Interviewer: The target is a bacterial HTH hxlR-type domain-containing protein.

Target sequence: MAVSVAEAEWRPDGETMCPYRLVLEHVTSRWGVLVLINLLDHPHRFSELRRAISEVRPVSEKMLTQTLQTLERDGMVHRDAKPVIPPRVDYSLTDLGREAAEQVRGLAEWTRVRMGEVREAREAYDAAKGQR

Starting minibinder sequence: SYSITVRELKKYMKGVPGEMVDDMVRAMKNNGVDVEPNPEDPDAAIITFKSEADMKRRAREAFTLALAAQ

Designer: All structures and binding outcomes here are computed predictions, with no measurements behind them.

Interviewer: Binder Tyr12, in helix 1, only grazes target Arg112. Is it true that Y12K would leave binding unaffected?

Designer: No, predicted binding drops, and the start remains the reference. The design has no reliable pose, and so faint a contact hardly explains the loss.

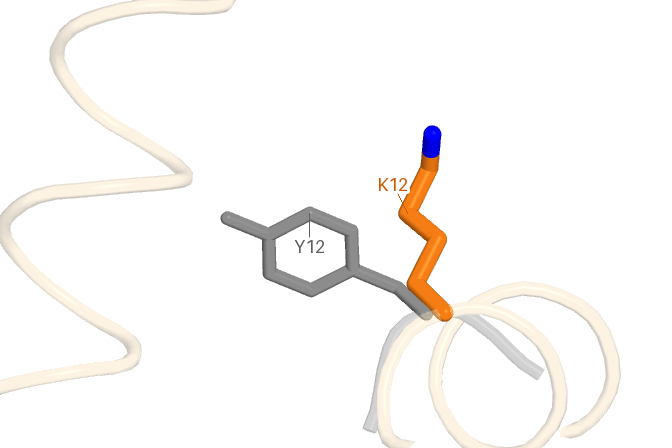
Y12K overlaid on the reference pose, old side chain gray and new orange, with no target residue (otherwise blue) near enough to draw. Only one of the repeated predictions is pictured each time, with dashes for its possible hydrogen bonds; the text counts only contacts that most of the models share.

Interviewer: Binder Ala68, in helix 3, rests against target Val33 and Leu34 and has a backbone hydrogen bond to Arg30. Is A68G a gain, a loss or neutral?

Designer: A large predicted loss, with no dependable pose. Glycine probably gives up hydrophobic contact and loosens the helix.

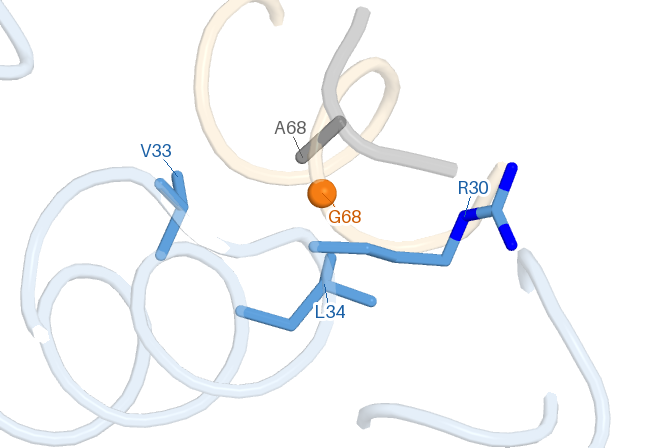
A68G overlaid on the reference pose, with target Arg30, Val33 and Leu34.

Interviewer: Binder Arg60, in helix 3, touches target Glu109 and the like-charged Arg105. What does R60Q do to affinity?

Designer: Nothing meaningful in the prediction, so it isn't kept. Glutamine holds both contacts without the repulsion, which apparently costs little. Binder Asn30 loses touch with target Ala52.

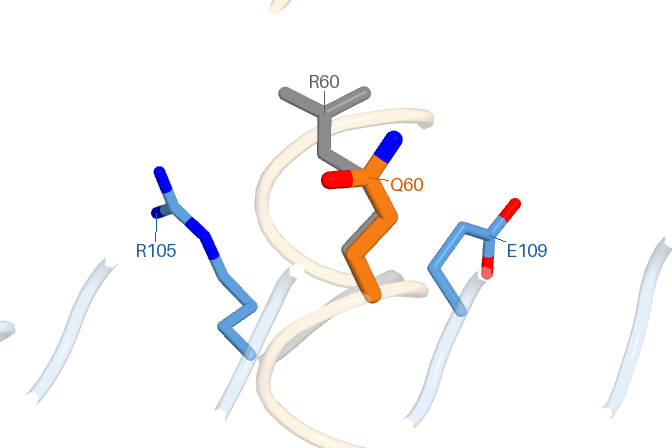
R60Q with target Arg105 and Glu109.

Interviewer: Binder Arg57, in helix 3, brushes target Asp41. Is R57M likely to make the binder stickier?

Designer: No, it is predicted to be less sticky, and its placement is uncertain. A positive charge near that aspartate may help even without close contact.

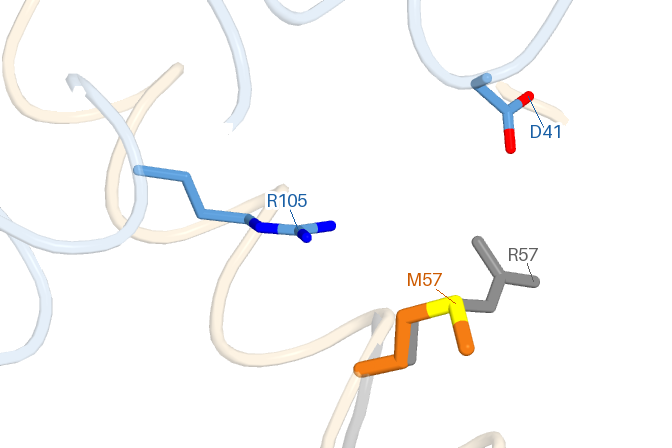
R57M overlaid on the reference pose, with target Asp41 and Arg105.

Interviewer: Next door, binder Arg58 forms a salt bridge with target Asp41. Does R58H give better affinity than the reference has?

Designer: No, far poorer predicted affinity, and no trustworthy pose. Histidine, shorter and mostly uncharged, probably cannot maintain the bridge.

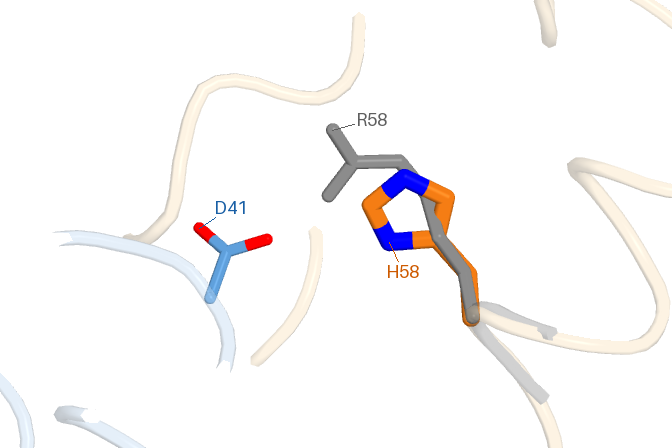
R58H overlaid on the reference pose, with target Asp41.

Interviewer: Back to binder Ala68, beside target Val33 and Leu34. Would A68F leave binding unaffected?

Designer: No, computed binding rises, and this becomes the reference. Phe68 keeps the backbone bond to target Arg30 and the Val33 contact, and trades Leu34 for Val104. The ring likely fills hydrophobic space that alanine cannot reach.

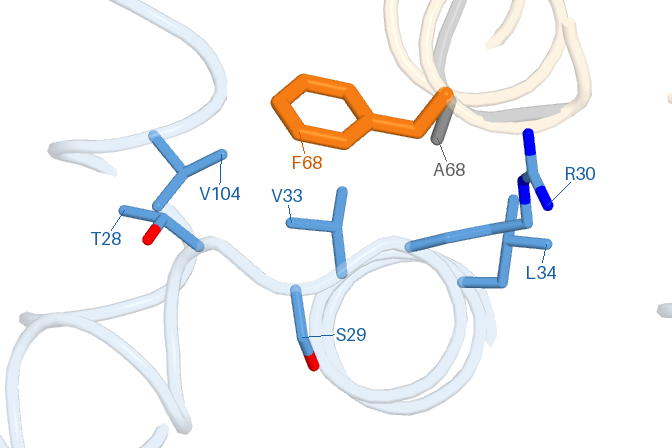
A68F with target Thr28, Arg30, Val33, Leu34 and Val104.

Interviewer: Binder Asn31, in helix 2, lightly touches target Asn38, Asp41, His42 and His44. How would you label N31A?

Designer: Neutral, as modelled, so asparagine stays. Alanine merely skims target Asp41, suggesting those glancing contacts contribute little in this reference.

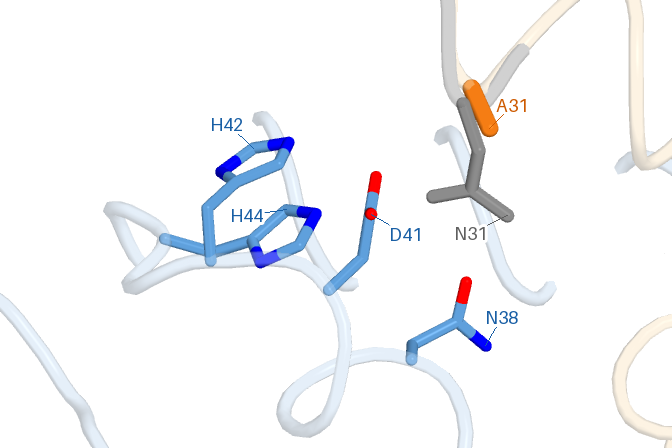
N31A with target Asn38, Asp41, His42 and His44.

Interviewer: Binder Leu65, in helix 3, lies against target Leu34, Ile37 and Asn38. What does L65I do to affinity?

Designer: It raises predicted affinity and is carried forward. Ile65 retains target Leu34 and Ile37 but leaves Asn38, which now hydrogen-bonds to binder Asn31. Branching nearer the backbone may preserve hydrophobic packing while making room for that polar pair.

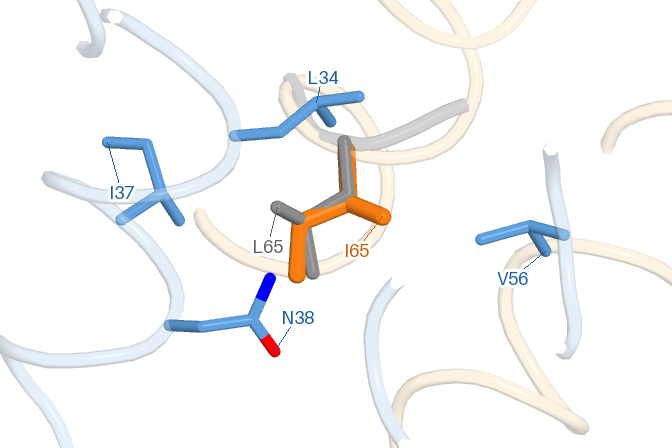
L65I with target Leu34, Ile37, Asn38 and Val56.

Interviewer: Binder Asn30, in helix 2, sits against target Ala52 and Glu55. Is N30G likely to make the binder stickier?

Designer: Yes, it is predicted to be stickier, and it joins the reference. Glycine scarcely reaches either residue, but binder Arg26 now meets target Glu55, binder Phe68 meets target Thr28, and binder Asn31 hydrogen-bonds to target His44. The binder's tail loses a contact with target Val56 and one backbone bond to target Arg57. Removing the side chain perhaps lets helix 2 settle more comfortably.

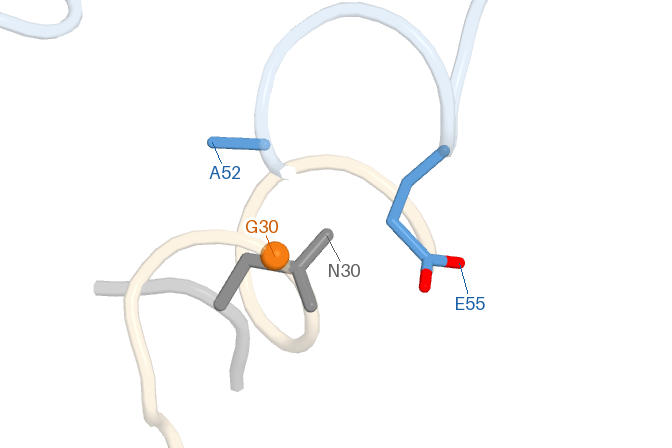
N30G with target Ala52 and Glu55.

Interviewer: Binder Glu61, in helix 3, touches target Ile37 and forms a salt bridge with Arg105, but lies near the like-charged Asp41. Does E61D improve on the reference's affinity?

Designer: No, computed affinity is about equal, so glutamate stays. Aspartate keeps both contacts and avoids the repulsion. Binder Arg57 and Arg58, both bridged to target Asp41 in the reference, lose those bridges, while gains include one from binder Asp23 to target Arg57. These shifts may cancel.

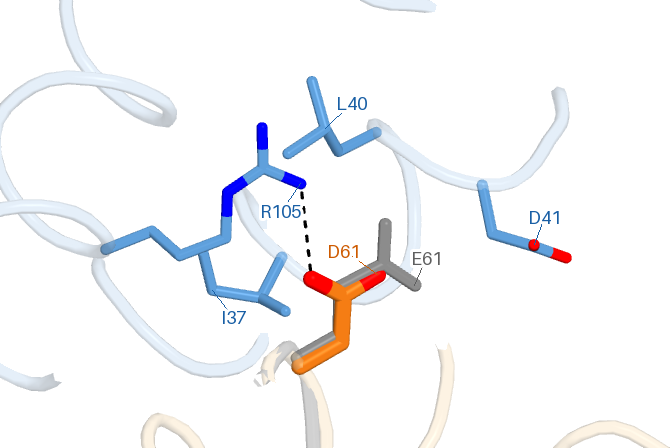
E61D with target Ile37, Leu40, Asp41 and Arg105.

Interviewer: Binder Phe68 contacts target Thr28, Val33 and Val104, with its backbone bond to Arg30. Is it true that F68L would leave binding unaffected?

Designer: No, predicted binding falls sharply. Leucine reaches target Val33, Ile37 and Val104 but loses Thr28 and the Arg30 bond. Binder Met13 and Val16 also leave target Arg112, and binder Asn31 loses its bond to target Asn38. The ring's size and shape seem to help seat the whole binder.

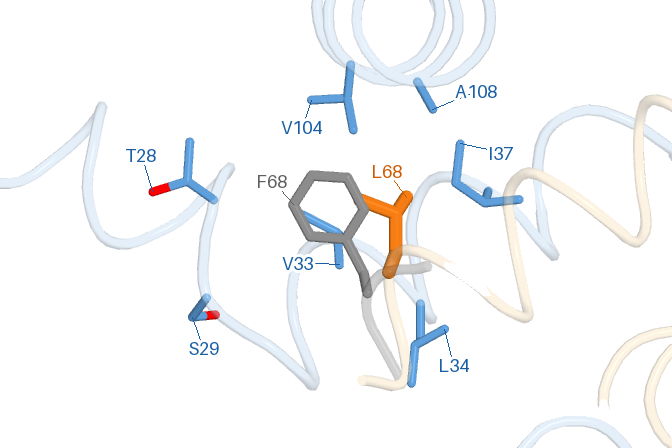
F68L with target Thr28, Val33, Ile37 and Val104.

Interviewer: Binder Lys11, in helix 1, has no lasting target contact. Is K11R a gain, a loss or neutral?

Designer: Neutral by prediction, and not kept. Arginine finds no steady partner either, as suits a swap of like charges off the interface, though binder Asp23 and Ala69 gain contacts.

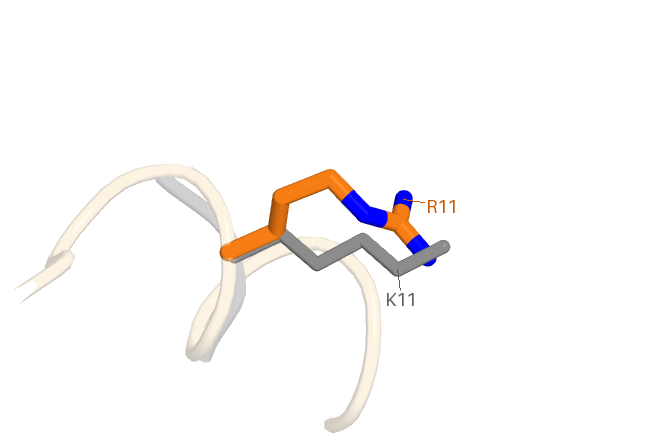
K11R, with no target residue near enough to draw.

Interviewer: Binder Ala69, ending helix 3, has a backbone hydrogen bond to target Arg57. What does A69M do to affinity?

Designer: It lowers the modelled affinity. Methionine spreads across target Arg30, Trp31, Leu34, Val56 and Arg57, but the backbone bond disappears, as does binder Asn31's bond to target His44. The extra packing apparently fails to compensate.

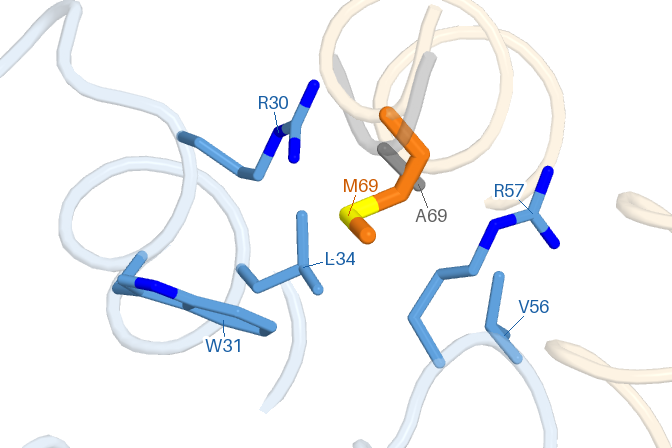
A69M with target Arg30, Trp31, Leu34, Val56 and Arg57.

Interviewer: Binder Thr64, in helix 3, nestles against target Ile37 and Ala108. Is T64V likely to make the binder stickier?

Designer: No, it is expected to be less sticky. Valine keeps both contacts and adds target Arg105, yet binder Arg26, Ile65 and Phe68 lose target Glu55, Leu34 and Thr28, respectively. Replacing the hydroxyl with a methyl may shift how the helix sits.

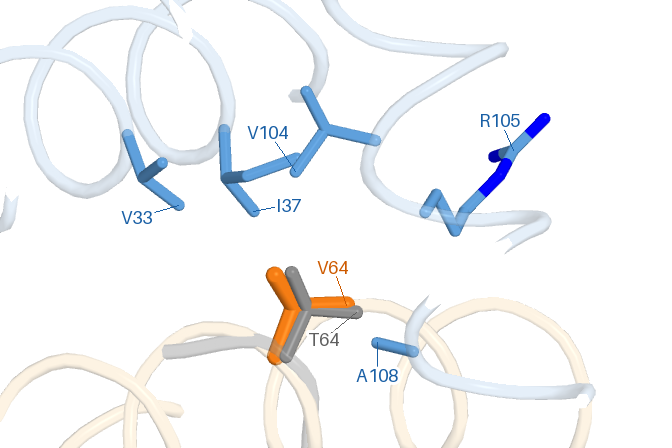
T64V with target Ile37, Arg105 and Ala108.

Interviewer: Return to binder Ala69 and its backbone bond to target Arg57. Does A69S give better affinity than the reference?

Designer: No, poorer predicted affinity. Serine keeps the bond and presses against target Val56 and Arg57, but binder Gly15, Arg26 and Asn31 lose their links to target Arg119, Glu55 and His44, respectively. As with methionine, outgrowing alanine may disturb the fit elsewhere.

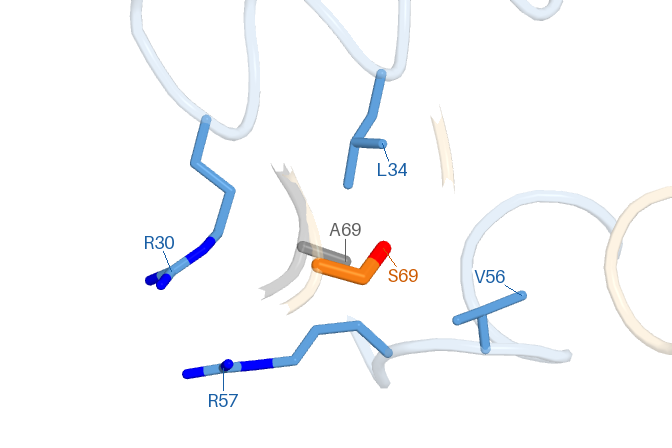
A69S with target Arg30, Leu34, Val56 and Arg57.

Interviewer: The binder's terminal Gln70 has a backbone hydrogen bond to target Arg30. Would Q70W leave binding unaffected?

Designer: No, computed binding drops. That bond survives and binder Asp23 and Ala69 gain polar contacts, while binder Asn31 loses its bond to target His44. The contacts don't clearly explain the drop.

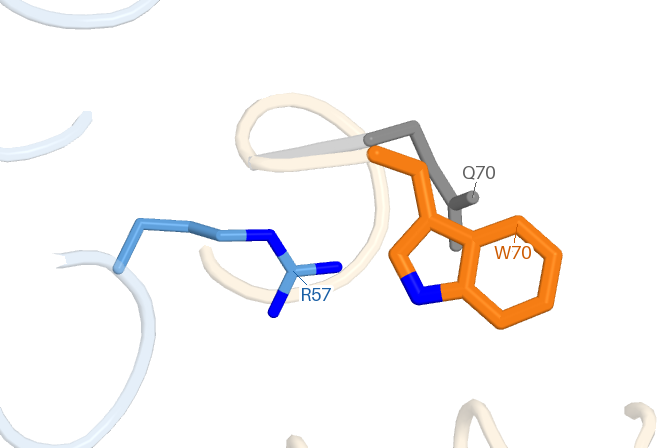
Q70W with target Arg57.

Interviewer: Which design comes out best?

Designer: The one carrying A68F+L65I+N30G, predicted to bind far better than the start, with a confidently modelled interface.

Final sequence: SYSITVRELKKYMKGVPGEMVDDMVRAMKGNGVDVEPNPEDPDAAIITFKSEADMKRRAREAFTIALFAQ

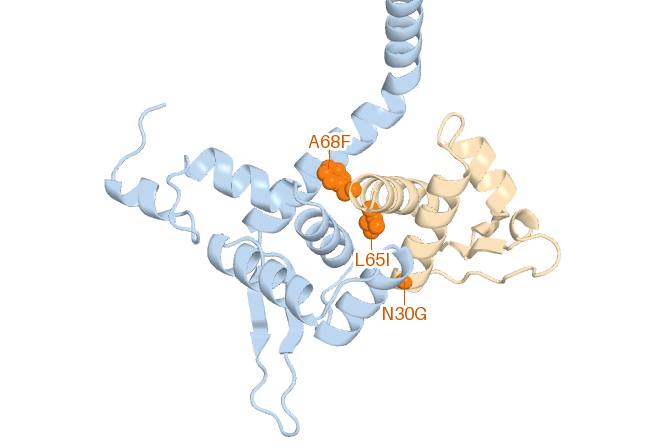
The final complex, target pale blue and binder pale orange, with side chains that differ from the start as orange spheres.

Interviewer: So what does this target want from a binder?

Designer: The predictions favor an interface carried by binder helix 3: aromatic Phe68 against target Thr28, Val33 and Val104, branched Ile65 against Leu34, Ile37 and Val56, and Thr64 against Ile37 and Ala108. Complementary charges border that patch, with binder Arg57 and Arg58 facing target Asp41 and an acidic residue at binder position 61 facing target Arg105.

They also favor glycine at binder position 30 and alanine at 69, with binder Asn31 hydrogen-bonding to target Asn38 and His44, and backbone bonds tying the binder's tail to target Arg30 and Arg57.

On the binder, they argue against glycine or leucine at 68, methionine or serine at 69, valine at 64, lysine at 12, tryptophan at 70, and giving up the arginine at 57 or 58. Added hydrophobic bulk is favored only where it appears to fit.